# Remodelling a nanobody interface on 5-carboxymethyl-2-hydroxymuconate isomerase

Target, the isomerase from Bacteroidota (possibly a single domain of it): MPHLIVECSENILNKKSPDNLIKEIYNTVTAIDSFENNVMVRIIPYKHYTTLGTKDDFIYIFANILEGRTLENKKIFSKNVVTLLKNMFPDVPKISINIREFEKATFVNNSMI

Starting nanobody: QVQLVESGGGLVQAGGSLRLSCAASGRTFSDYTMGWFRQAPGKERDIVAAIVVRYGITYYADSVKGRFTISRDNAKNTVYLQMNSLKPEDTAVYYCNAASLDAGTFKPYDSWGQGTQVTVSS

The site on the target comprised a helix running from D19 to I32, the following loop from D33 to N37, and a second helical stretch carrying N80, T83, L84, N87 and M88. The nanobody's CDR1 and CDR3 lay along the first helix, while CDR2 reached across both. Its framework residues F37 and I47 joined T33 and A50 around the target's loop phenylalanine, F35.

Nothing was measured at the bench: all structures and effects on binding were computed. Residues are numbered sequentially along each chain, without an antibody numbering scheme. Every substitution was made in the nanobody, and each round was built on and compared with the running best.

## Round 1: I57V/L101Q

I57 in CDR2 lay against target T28, N80, T83 and L84. L101 in CDR3 rested on target K23 and Y26, with a backbone hydrogen bond to N27. With both replaced, the modelled interaction became far weaker, and the nanobody could no longer be placed reliably. Valine is shorter and glutamine more polar, so lost hydrophobic packing at either position could have been responsible.

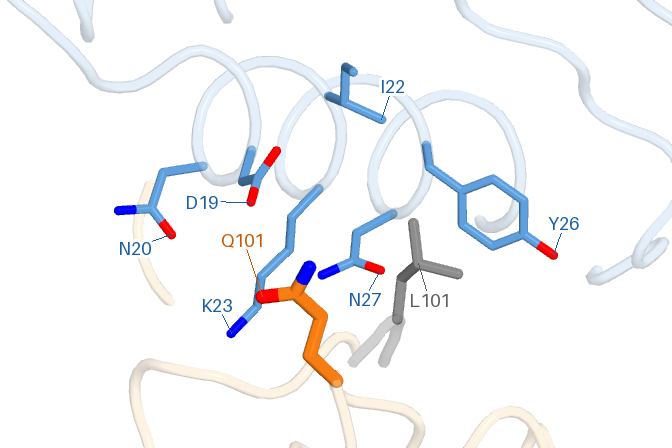
L101Q overlaid on the earlier pose near target K23, Y26 and N27, with the old side chain gray, the new one orange and target residues blue. Here and below, any dashes link polar atoms that lie close in one sampled model; the description keeps to bonds found in a majority of the models.

## Round 2: Y55L

The CDR2 tyrosine spanned the two helices, touching target E24, L84, N87 and M88. Leucine was expected to reduce affinity sharply, and no dependable binding mode emerged. Hydrophobicity alone was apparently insufficient; the patch probably needed the reach and flat face of a ring.

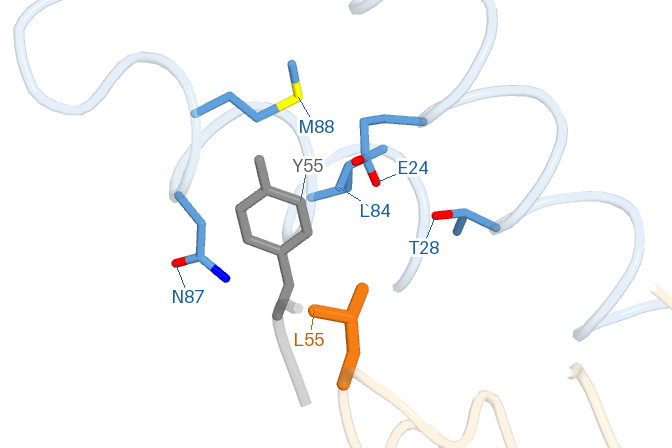
Y55L beside target E24, L84, N87 and M88.

## Round 3: D31T/G35S

In CDR1, D31 formed a salt bridge with target K23, while G35 only grazed target F35. Predicted affinity fell steeply, leaving the geometry of the complex uncertain. Threonine cannot supply the charge, and serine may have crowded the phenylalanine, but the two effects could not be separated.

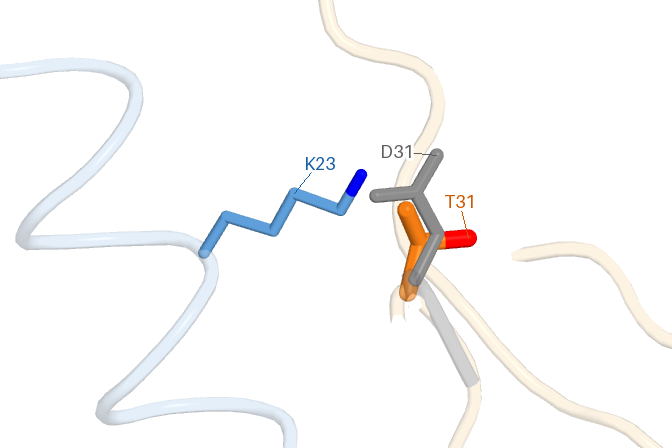
D31T next to target K23.

## Round 4: I57M

This substitution changed only the isoleucine that sat on target T28, N80, T83 and L84. The modelled interaction was much weaker, with no trustworthy pose to inspect. A flexible, unbranched methionine may have been a poor replacement for the compact shape of isoleucine.

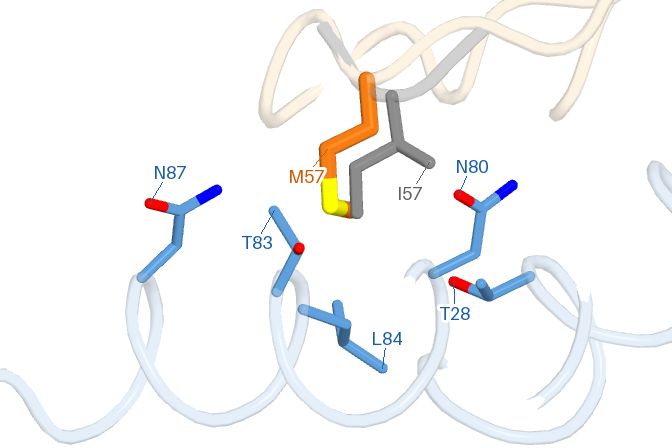
I57M among target T28, N80, T83 and L84.

## Round 5: T33S/R54Y

T33 in CDR1 hydrogen-bonded to the backbone of target N27 and touched A31 and F35. R54 in CDR2 paired with target E24, although it also lay near the positive K23. The pair was expected to reduce affinity greatly, and the nanobody's placement became unclear. Any relief of charge repulsion was presumably outweighed by losing the salt bridge, the threonine methyl group, or both.

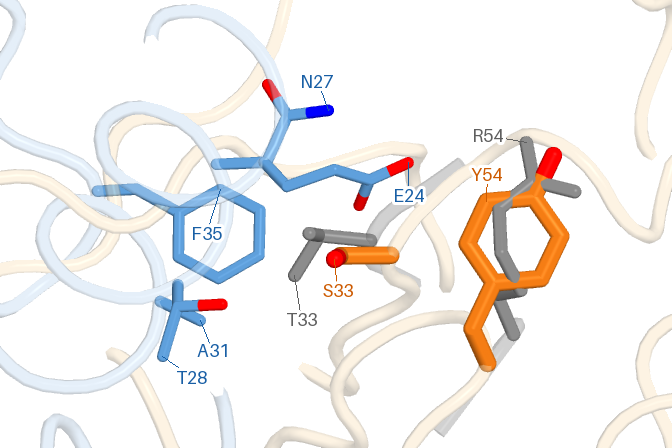
T33S/R54Y superimposed on the earlier pose, with target E24, N27, A31 and F35.

## Round 6: A103V

A103 in CDR3 made only glancing contact with target D19, N20 and K23. Valine was expected to enhance affinity, and this variant became the running best. The larger side chain settled against target D19 and K23, probably filling space that alanine had left open. That seemed to outweigh two losses elsewhere: the backbone hydrogen bond from L101 to target N27, and the contact of P108 with target Y26.

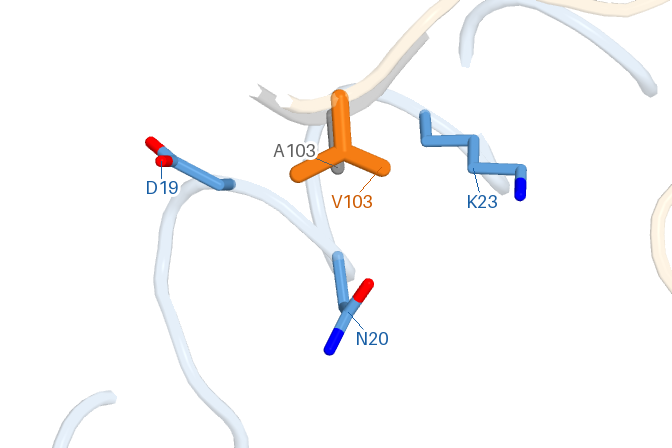
A103V beside target D19, N20 and K23.

## Round 7: L101M/P108R

Within CDR3, L101 lay on target K23 and Y26, and P108 now touched target N37. The modelled interaction was essentially unchanged, so neither substitution was kept. M101 held the same partners and restored the backbone bond to target N27, while R108 contacted target Y26 and N37 and hydrogen-bonded to T30. However, I47 lost contact with target F35, which may have offset those gains.

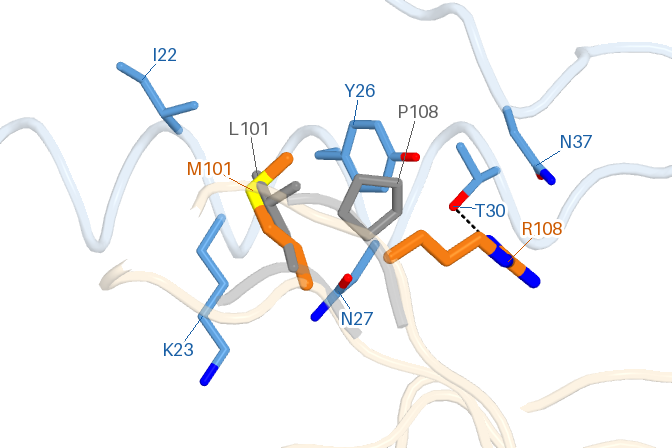
L101M/P108R with target K23, Y26, N27, T30 and N37.

## Round 8: G35M/P108V

The nanobody's G35 sat at the edge of target F35, and P108 met target N37. A large drop in predicted affinity followed. V108 reached target Y26 and L101 regained its backbone bond, but M35 found no stable partner, and T33, A50 and N97 all lost contact with target F35. The likeliest reading was that methionine's bulk disturbed the pocket around that ring, although it was not tested alone.

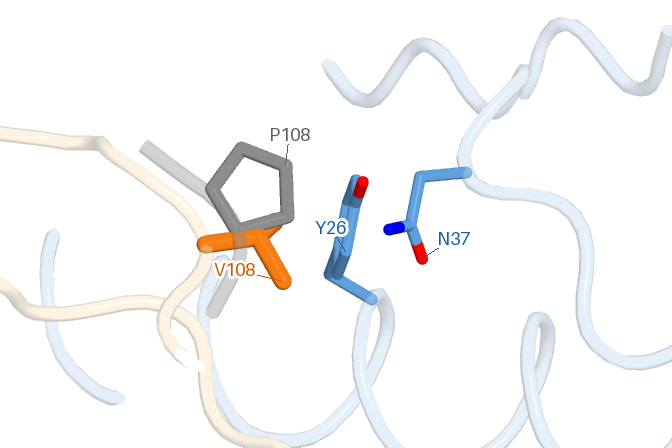
P108V near target Y26 and N37.

## Round 9: A99M/P108R

A99 in CDR3 touched target F35, and P108 still rested on target N37. Together these substitutions strengthened the modelled interaction, and both joined A103V in the running best.

M99 kept target F35 and extended to N27 and T30. R108 lay against target Y26 and N37 and hydrogen-bonded to the backbone of F35 and E36, a natural role for arginine beside loop carbonyls. Elsewhere, I57 gained contact with target T28 and Y59 with target S34, while D31 lost its packing against target K23 and T58 its backbone bond to target N80. Since P108R had been part of a neutral pair in round 7, the benefit could have come from methionine, the different arginine bonds, or their combination.

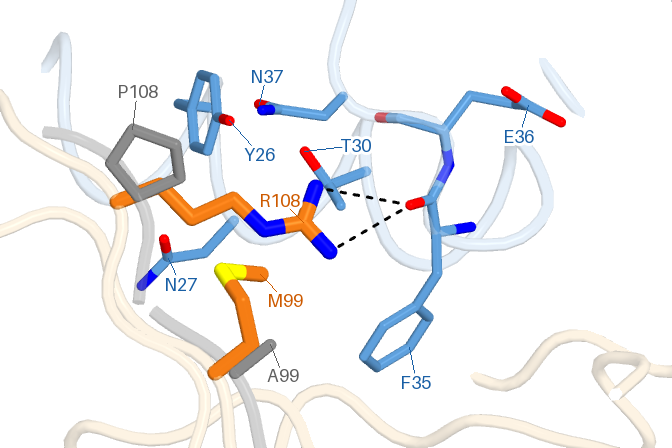
A99M/P108R with target Y26, N27, T30, F35, E36 and N37.

## Round 10: Y59R

Y59 in CDR2 covered target A31, I32 and S34 and hydrogen-bonded to the serine. With arginine the modelled interaction grew stronger, and the substitution was carried forward. R59 retained target A31 and I32 but exchanged the S34 contacts for a hydrogen bond to the D33 backbone. Its positive charge may also have suited this acidic loop, although no salt bridge appeared. Meanwhile D31 settled back against target K23, and I57 lost target T28.

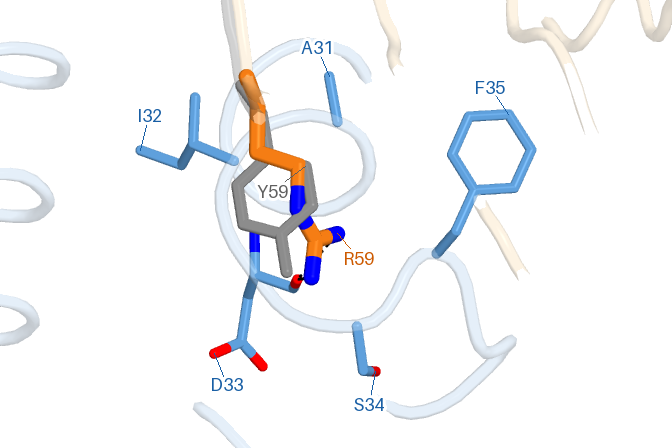
Y59R beside target A31, I32, D33 and S34.

## Round 11: R108Y

R108 contacted target Y26 and N37 while bonding to the backbone of F35 and E36. Tyrosine was expected to reduce affinity and was not retained. It preserved the packing but made neither backbone bond, suggesting that arginine's polar head contributed something that bulk could not replace.

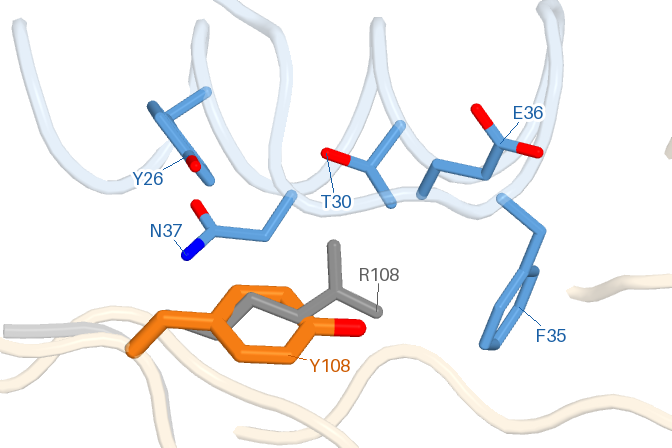
R108Y with target Y26, F35, E36 and N37.

## Round 12: Y55G/D110I

Y55 lay across target E24, L84, N87 and M88, whereas D110 in CDR3 scarcely reached target F35. The modelled interaction weakened drastically, and no clear arrangement of the partners remained. Removing the ring was the obvious suspect given round 2, but the aspartate substitution could also have contributed.

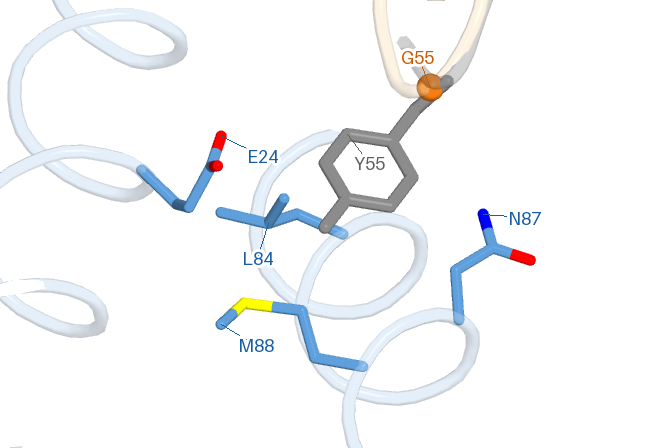
Y55G laid onto the earlier pose near target E24, L84, N87 and M88.

## Round 13: R59L/R108N

Both arginines held the backbone of the target loop, R59 at D33 and R108 at F35 and E36. Replacing them was expected to reduce affinity severely, and the resulting pose was too uncertain to interpret. Leucine's side chain cannot donate a hydrogen bond and asparagine has much less reach, so both holds on the loop may have been lost.

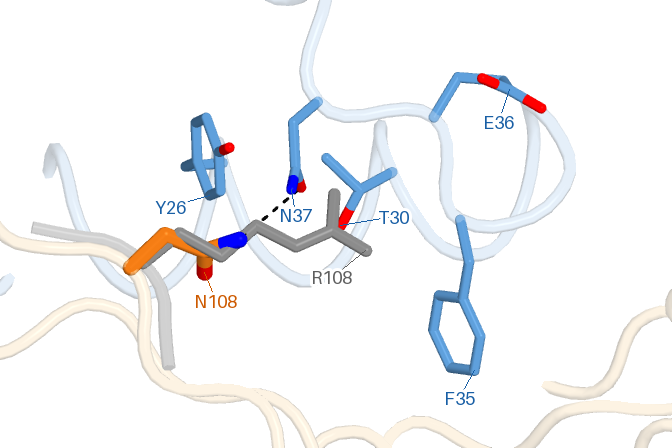
R108N near target Y26, F35, E36 and N37.

## Round 14: V52N/F106N

V52 in CDR2 touched target T28, and F106 in CDR3 covered target D19 and I22. The two asparagines gave a far weaker modelled interaction. N52 hydrogen-bonded to target T28, and T33 and I57 picked up contacts on the same helix, but N106 left target I22 and only brushed D19. The new hydrogen bond probably could not repay the loss of nonpolar packing at one or both positions.

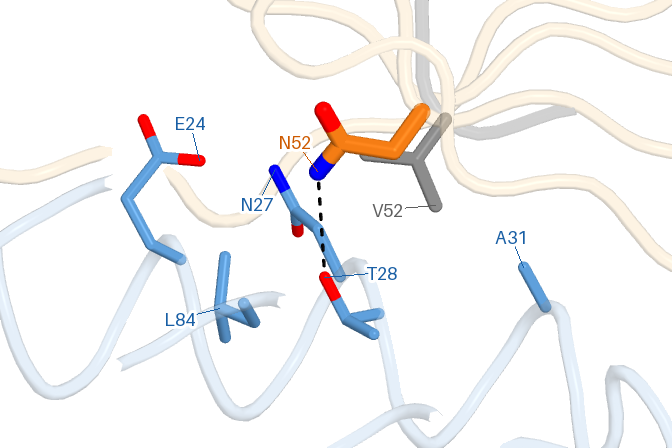
V52N among target E24, N27, T28, A31 and L84.

## Round 15: T33L/F106H

T33 bonded to the backbone of target N27 beside A31 and F35, while F106 rested on target D19 and I22. Predicted affinity declined. L33 touched target N27, T30, A31 and F35 but lacked the hydrogen bond, and H106 bonded to target D19 while losing I22. Although I57 regained target T28, the nanobody's D31, A50 and M99 lost packing against target K23, A31 and F35, respectively. Leucine may have made its contacts at its neighbours' expense, though the histidine could equally have been costly.

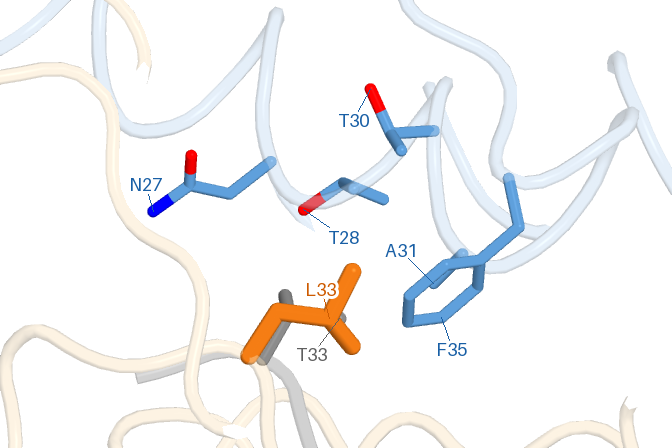
T33L with target N27, T30, A31 and F35.

## Round 16: I57V/V103R

I57 sat on target N80, T83 and L84, and V103 on target D19 and K23. This combination was expected to reduce affinity heavily, and it yielded no reliable complex. I57V had also featured in round 1, hinting that the missing carbon mattered, but it was never isolated. Arginine could also have been too large, or been repelled by target K23.

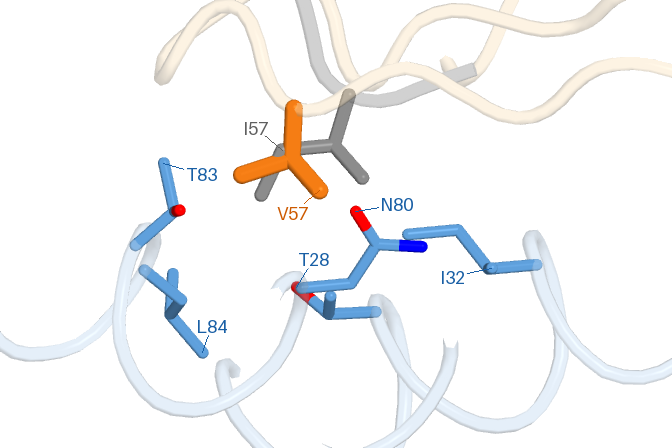
I57V beside target N80, T83 and L84.

## Round 17: T33E

Here the threonine that bonded to the backbone of target N27 and touched A31 and F35 was changed alone. The modelled interaction became much weaker. E33 lay against target N27 and A31, without the hydrogen bond or the F35 contact. A carboxylate cannot donate to a backbone carbonyl, and partly burying its charge was probably expensive. R54 no longer sat close to target K23, but that evidently did not compensate.

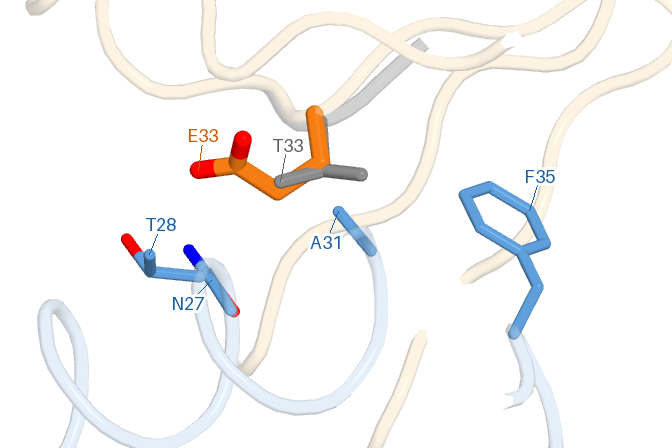
T33E near target N27, A31 and F35.

## Round 18: Y55F

This substitution removed just the hydroxyl from the tyrosine contacting target E24, L84, N87 and M88. Predicted affinity stayed about level, and the running best kept tyrosine. F55 touched the same residues. Set beside the leucine result, this suggested that the aromatic ring did the work and the hydroxyl added little.

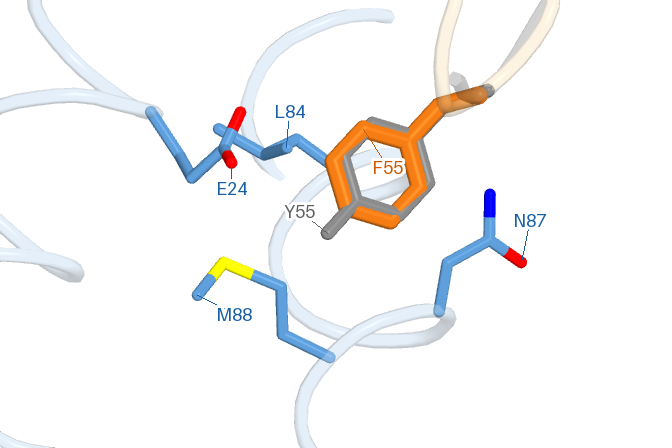
Y55F with target E24, L84, N87 and M88.

## The final design and what the target favored

The overall best design carried Y59R/A99M/A103V/P108R. Its modelled interaction was far stronger than that of the starting nanobody, and its interface was predicted with confidence.

Final nanobody: QVQLVESGGGLVQAGGSLRLSCAASGRTFSDYTMGWFRQAPGKERDIVAAIVVRYGITRYADSVKGRFTISRDNAKNTVYLQMNSLKPEDTAVYYCNAMSLDVGTFKRYDSWGQGTQVTVSS

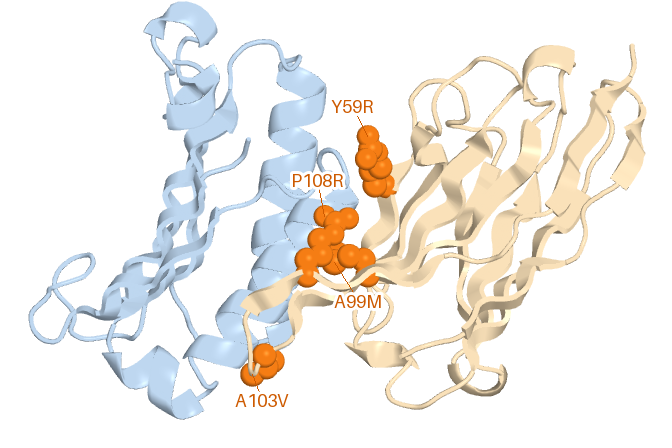
The whole final complex, with the target pale blue, the nanobody pale orange and the Y59R/A99M/A103V/P108R side chains as orange spheres.

The predictions favored a binder that enclosed target F35 and hydrogen-bonded to the loop backbone around it. The nanobody's T33, F37, I47, A50, N97 and M99 surrounded the ring, while arginines at 59 and 108 supplied long hydrogen-bond donors. Position 33 did best as threonine, which combined a small nonpolar surface with a donor for the backbone of target N27.

Along the helices, the predictions favored well-fitted hydrophobic side chains: an aromatic ring at binder position 55, isoleucine at 57 and valine at 103. The best design also retained V52, L101, F106 and the salt bridges from D31 to target K23 and from R54 to target E24. Their individual importance was less certain because, like position 99, they were changed only in pairs.

The changes to avoid, by the same predictions, were loss of the ring at 55, methionine at 57, a negative charge at 33 and removal of the arginine bonds to the loop. Paired substitutions also argued against adding bulk at binder position 35 or exchanging hydrophobic contacts for polar ones, even when a new hydrogen bond formed.